# Refining a minibinder against a C40 family peptidase

The target was a C40 family peptidase from Saprospiraceae, or possibly one domain of it. Its binding site combined an exposed strand with a neighbouring, partly hydrophobic helical surface.

Target sequence: MDLLAPVQTSDGLKYLPFGSKLGNAEKTIIKNQSAERKMYEVSKILELVSKFENAPYLWGGKTILGMDCSGLMQLIHKPFSIDLPRNASQQEMAGDLITFGSHRAGDVAFFANENNKVVHVGILSSTDSIWHASGCVRLDGFILEGILNRDTDLISHRLYSIRRFA

Starting 78-residue minibinder: NDEIEMNVTITVRANDEELRVRIVFRFGDKEVTVDMVLDADGNFDMEIEGELDEEDRDLILALAMENFAEVLQEAANQ

Predicted complex (target, then binder):
């Protein structure tokens, strides 16, 4: 039983949940799994976020199964007992303020428009790279000026602040 | 050090409004259910039912998110 099916739309080919026409599709998987008890670590949240690049980007283009930037932050932080508010501007008011140059993997960067209103957010995978949702979950460059889009080599979002939640 | 063996039951429901993944973890004499929903607008919600001790919490949540990501990846390959 397939969970997603291709559907031709006015905006091109998109993938929708199977069963859309009939209401529901359902699948059950039973397995054994072994695991070790571990504490939260920055490497674990970064591994988690990396899994979503392949999934959302492949499944619905940019709109149906995509996540917005602040929703992605909520999603990846929730397993680690960090409950973030829904909007990026609210998220920016939390955590410890970090100066550019003192930032590290796991820090969260916020980006503002020309009126200094926070409109975007992402999580640093290193001192010079960032995971964020912009059409899809993607990994791009991070420099003082902001996010350096790896496809266009242009600054797509202007840096406002950096916060450390954990 | 210590590994925990778990029986995991994953139920996936999908329609044109949402993808819902319910995971039941059974280990030792415990049973924990994690119910996750991703809607078409990208909003994500998660509810946890059952006895979830603090020592198990991060493990169960990490496993739930890993299984959720695998469901998303499997769906993309169809």
């Amino acid at each position: 039983m397939d969970l997603l099916a291709p559907v031709q739309t006015s905006d091109g080919l998109k993938y929708l949940p199977f069963g859309s026409k009939l209401g529901n599709a359902e699948k059950t998987i039973i397995k054994n799994q072994s695991a070790e008890r571990k504490m939260y670590e920055v490497s674990k949240i970064l591994e988690l976020v990396s899994k979503f690049e392949n999934a959302p980007y492949l499944w619905g283009g940019k709109t149906i199964l995509g996540m917005d930037c602040s929703g992605l932050m909520q999603l990846i932080h929730k397993p680690f007992s960090i409950d973030l508010p829904r909007n990026a501007s609210q998220q920016e008011m939390a955590g410890d303020l970090i100066t550019f140059g003192s930032h590290r993997a796991g820090d969260v960067a916020f980006f503002a428009n020309e009126n200094n209103k926070v409109v975007h957010v992402g999580i640093l995978s290193s001192t010079d790279s960032i995971w964020h949702a912009s059409g899809c979950v993607r990994l791009d460059g991070f420099i003082l000026e902001g996010i350096l889009n790896r496809d266009t080599d242009l600054i797509s979002h202007r840096l406002y602040s950096i916060r450390r939640f954990a | 050090n210590d590994e925990i063996e778990m029986n995991v039951t994953i139920t996936v429901r999908a329609n044109d409004e949402e993808l819902r993944v319910r995971i039941v973890f059974r280990f030792g004499d415990k049973e924990v259910t994690v119910d996750m929903v991703l809607d078409a607008d990208g909003n994500f919600d998660m509810e946890i039912e059952g006895e979830l001790d603090e020592e198990d919490r991060d493990l169960i949540l990490a496993l739930a998110m890993e299984n959720f990501a695998e469901v998303l990846q499997e769906a993309a390959n169809q």

Every structure and binding outcome described here was predicted by computer, not measured.

The binder's first strand paired with target residues A25 to A35 through backbone hydrogen bonds, while its helix ran from target R37 across P79 and F52. Mutations always refer to the binder. Each mutant was made from, and compared with, the current lead, initially the starting design.

## The helix and the strand's end

The first mutant, L61→I with L72→V, left predicted binding about the same. Both helix positions stayed hydrophobic: I61 still rested on target P79, and V72 kept target F52 while adding target L65. Smaller or differently branched side chains seemed tolerable here, but the starting design remained the lead.

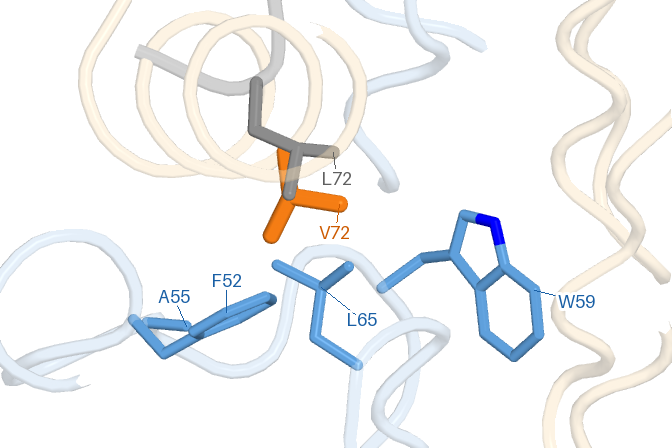
L72→V beside target F52, A55, W59 and L65, with the old side chain gray, the new one orange and target residues blue. Only one of the repeated predictions is pictured each time, with dashes for its possible hydrogen bonds; only those that persist from model to model count as bonds in the text.

L59→M was predicted to improve binding and was carried forward. Like leucine, methionine lay against target A35, E36 and R37, and binder M6 and V8 now also leaned on target Q33. The flexible, unbranched side chain may have fitted better between the helix and the target strand.

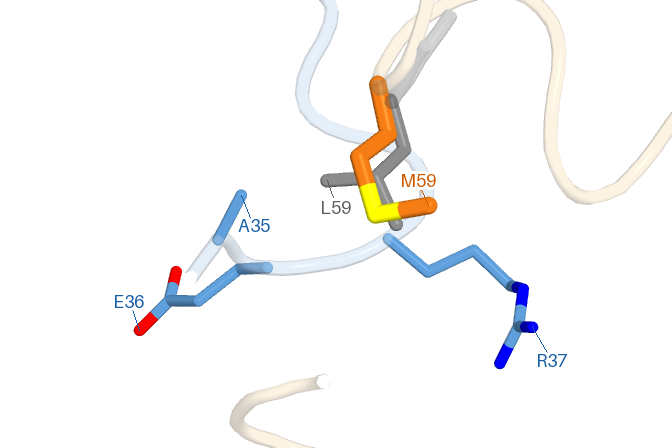
L59→M with target A35, E36 and R37.

With A14→L and M46→Q, the modelled interaction got stronger, and both joined the lead. At the end of the first strand, L14 kept the backbone bond to target A25 and exchanged contact with target F18 for I64 and L65, plausibly covering more hydrophobic surface. Q46, in the fourth strand, lay against target K78 as methionine had, and binder E74 gained a salt bridge to target K27. Neither mutation was tested alone.

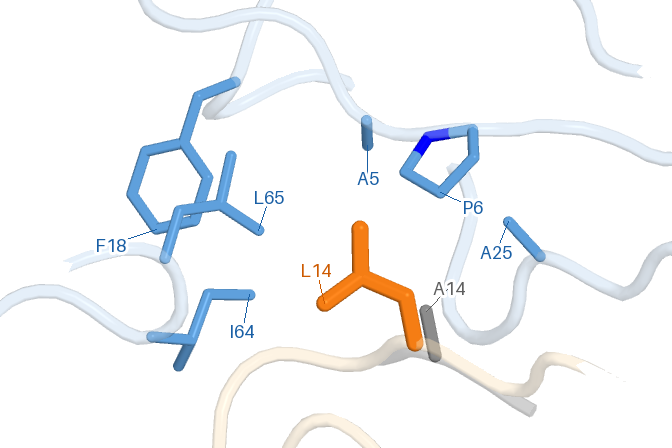
A14→L among target A5, P6, F18, A25, I64 and L65.

## The rim and its loops

T9→I and D53→S made no appreciable difference to the prediction and were set aside. In the first strand, threonine had only grazed target T28, I29 and I30, whereas isoleucine settled against I30. Loop position 53 had no lasting target contact either way.

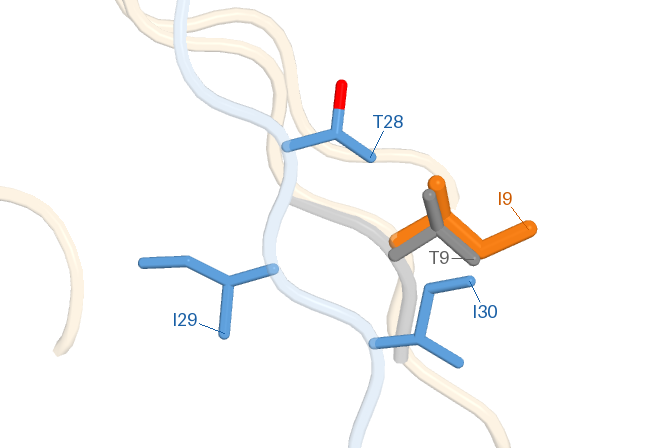
T9→I next to target T28, I29 and I30.

A mutant carrying D41→Q and A76→V came out level in the prediction, so the lead stood. Neutralizing loop residue 41 removed its salt bridge to target K62 but preserved its backbone hydrogen bond to target R86. Near the helix end, V76 added target L65 to alanine's contact with target P56. The loss and gain may have cancelled.

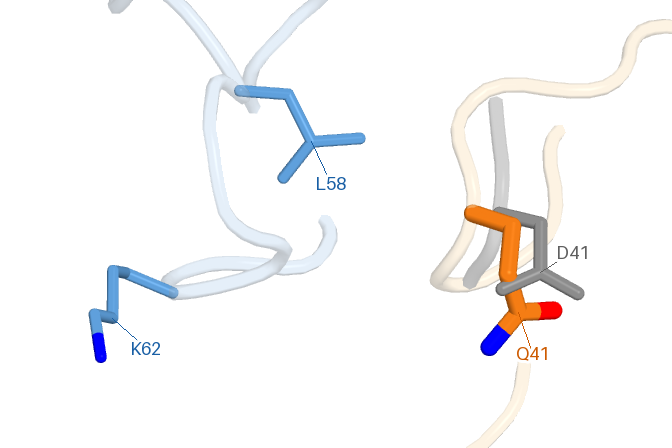
D41→Q near target L58 and K62.

Combining F25→Y, D58→Q and N77→S also left expected affinity essentially unchanged, and none was kept. Second-strand residue 25 still only brushed target Q33, and helix residue 77 stayed clear of the target. Q58, also in the helix, skimmed target F80 and S81 as well as aspartate's neighbours, without forming a firm contact.

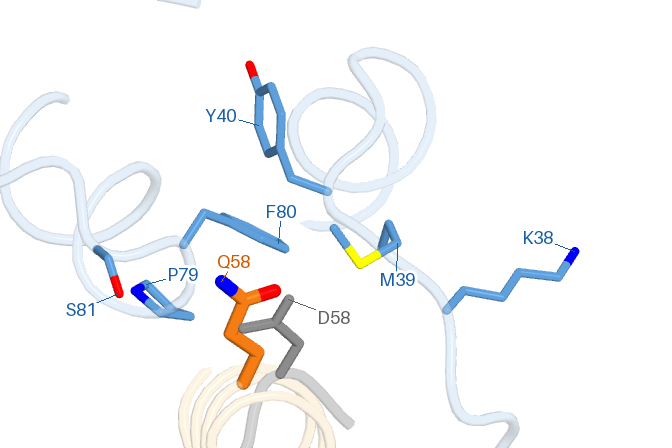
D58→Q facing target K38, M39, Y40, P79, F80 and S81.

The loop mutations N15→S and G28→E came out ahead in the prediction and entered the lead. S15 gave up asparagine's hydrogen bond to target N24, and the bridge from binder E74 to target K27 disappeared. However, E28 formed a salt bridge with target R37, where glycine had offered nothing. That charge pairing was the likelier source of the gain, though it was not isolated.

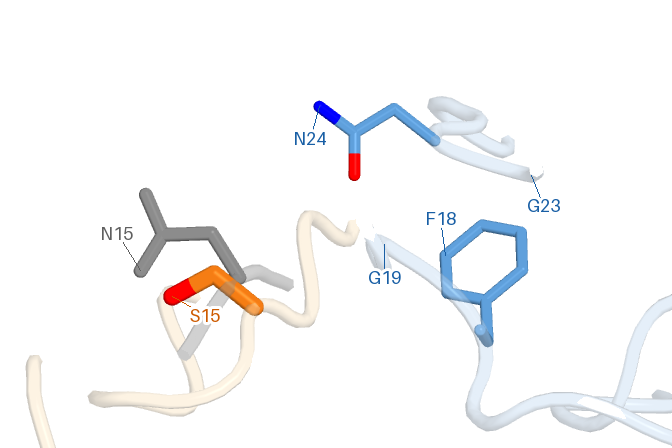
N15→S near target F18, G19, G23 and N24.

## Along the helix face

V8→I together with Q73→E was predicted to impair binding and was dropped. In the first strand, I8 retained valine's contacts and additionally pressed against target K31. In the helix, Q73 had hydrogen-bonded to the backbone of target K51 and E53, whereas E73 merely rested against target N54. Glutamate cannot donate hydrogen bonds as glutamine does, which may explain the setback, although binder D41 and N43 also lost bonds to target R86.

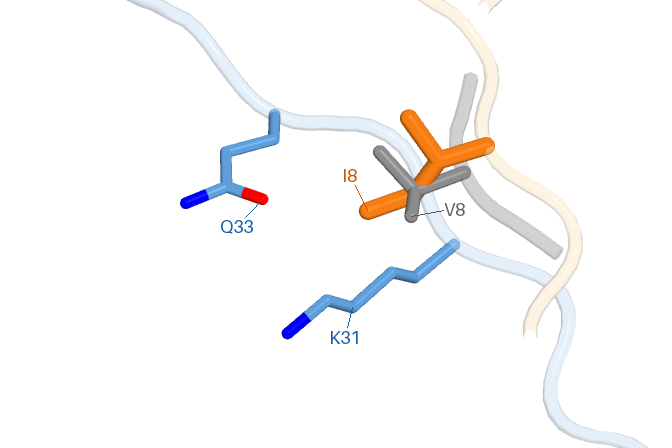
V8→I beside target K31 and Q33.

The mutant with D35→T, A40→K and A62→V was expected to enhance affinity and became the current lead. Third-strand residue 35 remained away from the target, and loop residue 40 made only glancing contacts before and after. In the helix, A62 had scarcely reached target P79, but V62 nestled against target Y40 and F80. Filling space beside these aromatic rings offered the simplest explanation, though the three mutations were only assessed together.

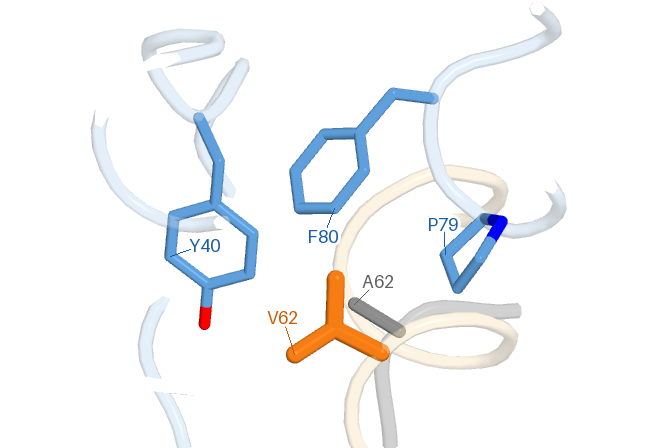
A62→V with target Y40, P79 and F80.

When L61→A was paired with E66→N, the modelled interaction got weaker, and the lead was retained. These helix residues still touched target P79 and K51, respectively, but alanine offered less hydrophobic surface and asparagine no negative charge beside the lysine. Hydrogen bonds from binder E3 to target S34 and from binder D58 to target Y40 also vanished. Since isoleucine had been tolerated at 61, bulk may matter there, but either mutation could have been responsible.

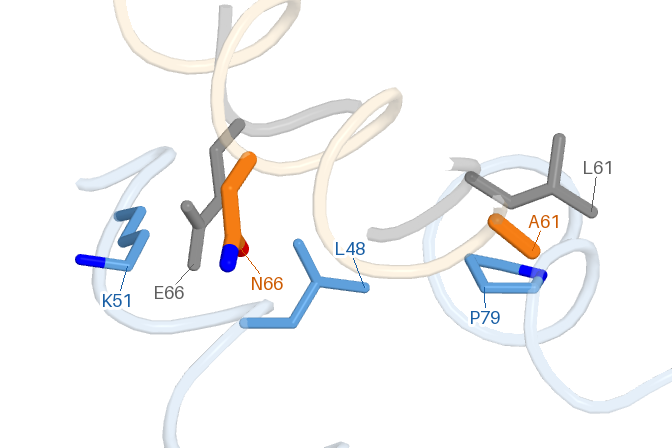
E66→N and L61→A against target L48, K51 and P79.

## The arginine and the paired strand

E28→D with E55→R neither improved nor impaired predicted binding noticeably, and was not adopted. The shorter acid in the loop preserved the salt bridge to target R37. Helix residue 55 still lay against that arginine, now bringing a like charge close. The contacts did not explain why this carried no evident cost.

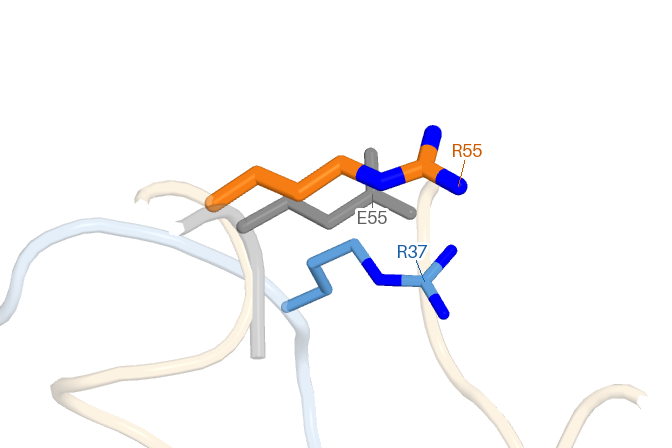
E55→R alongside target R37.

Predicted binding held steady with I4→V and E70→D, leaving the lead in place. In the first strand, V4 preserved both the backbone bond to target A35 and the contact with target R37. In the helix, D70 lost contact with target L13 and switched its salt bridge from target K31 to K51, so one lysine may have substituted for the other.

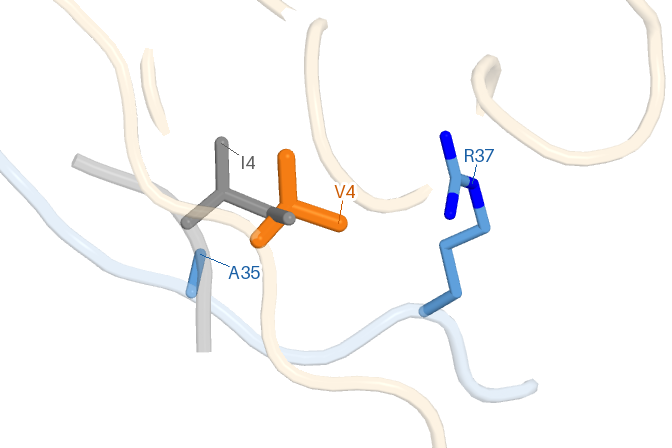
I4→V beside target A35 and R37.

E3→I and D16→P were predicted to improve binding, and both were carried forward. Early in the first strand, I3 traded glutamate's hydrogen bond to target S34 for contact with target E36. Removing a negative charge near that acid may have helped, as might stiffening the loop with proline. P16 itself lost contact with target L22 and only grazed target N24, so its contacts suggested no direct benefit.

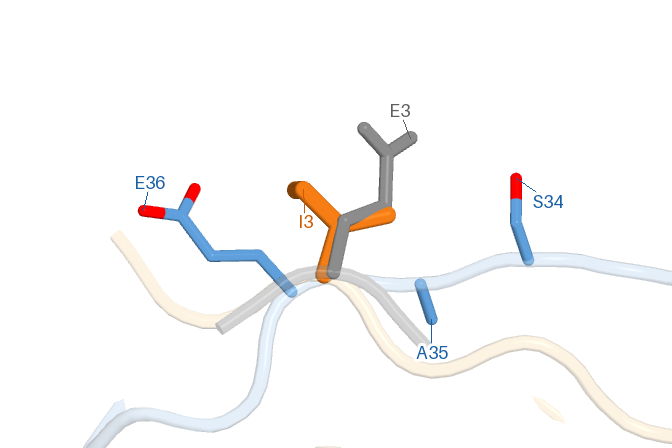
E3→I next to target S34, A35 and E36.

The combination of V8→A, E18→R and R57→E finished about even in the prediction and was not kept. A8 maintained the backbone bond to target K31 and the contact with target Q33, suggesting that little bulk was needed. Second-strand residue 18 stayed peripheral, while helix residue 57 lost its hydrogen bond to target S81 without an apparent net penalty.

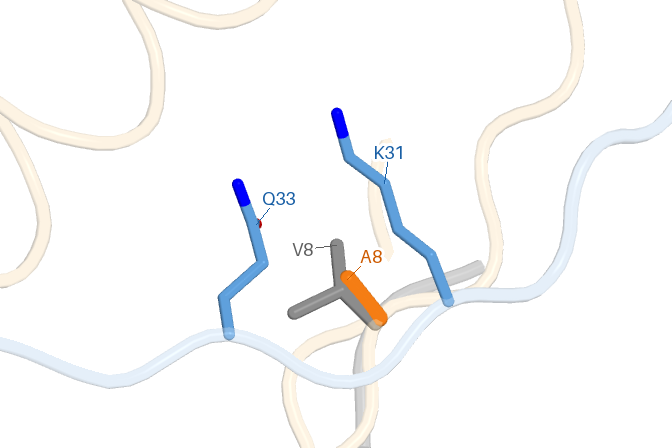
V8→A with target K31 and Q33.

V12→I and A69→I produced no clear shift in expected affinity, and the lead stayed as it was. Strand residue 12 kept its backbone bond to target K27, and helix residue 69 still met target K51 and F52. Neither larger side chain found a new partner.

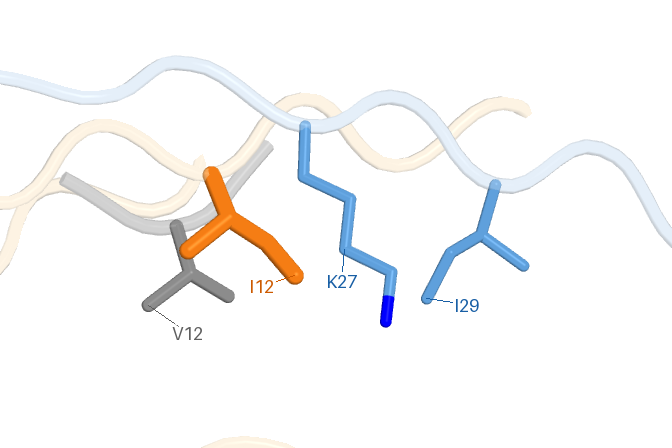
V12→I near target K27 and I29.

## What this target wants from a binder

The best design carried E3→I, A14→L, N15→S, D16→P, G28→E, D35→T, A40→K, M46→Q, L59→M and A62→V. It came out far ahead of the start in the prediction, with a confidently modelled interface.

Final sequence: NDIIEMNVTITVRLSPEELRVRIVFRFEDKEVTVTMVLDKDGNFDQEIEGELDEEDRDMILVLAMENFAEVLQEAANQ

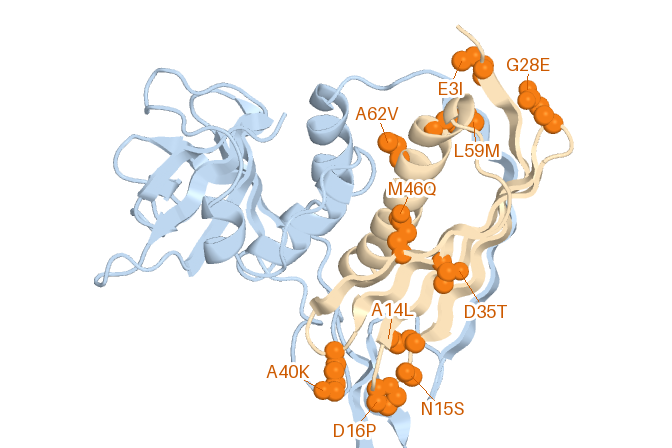
The final complex, with the target pale blue, the binder pale orange and side chains that differ from the start as orange spheres.

The predictions favored a binder whose even-numbered residues from 4 to 14 paired with the target strand. These bonds used the backbone, and modest hydrophobic substitutions at 4, 8 and 12 were tolerated. Improved mutants carried isoleucine at binder position 3 and leucine at 14.

On the binder helix, the models favored hydrophobic side chains: methionine at 59 against target A35 to R37, leucine or isoleucine at 61 on target P79, and valine at 62 against target Y40 and F80. Binder M65, A69 and L72 covered target F52. Around this core, binder acids at 2, 28 and 56 paired with target R37, and those at 70 and 74 with target K31 and K27.

The predictions argued against shrinking binder residue 61 while neutralizing 66, and against enlarging 8 while replacing the hydrogen-bond donor at 73 with an acid. Those warnings applied to the pairs, since none of these mutations was examined alone. Adding bulk at binder positions 9, 12, 69 or 76 brought no clear predicted gain in the combinations tried.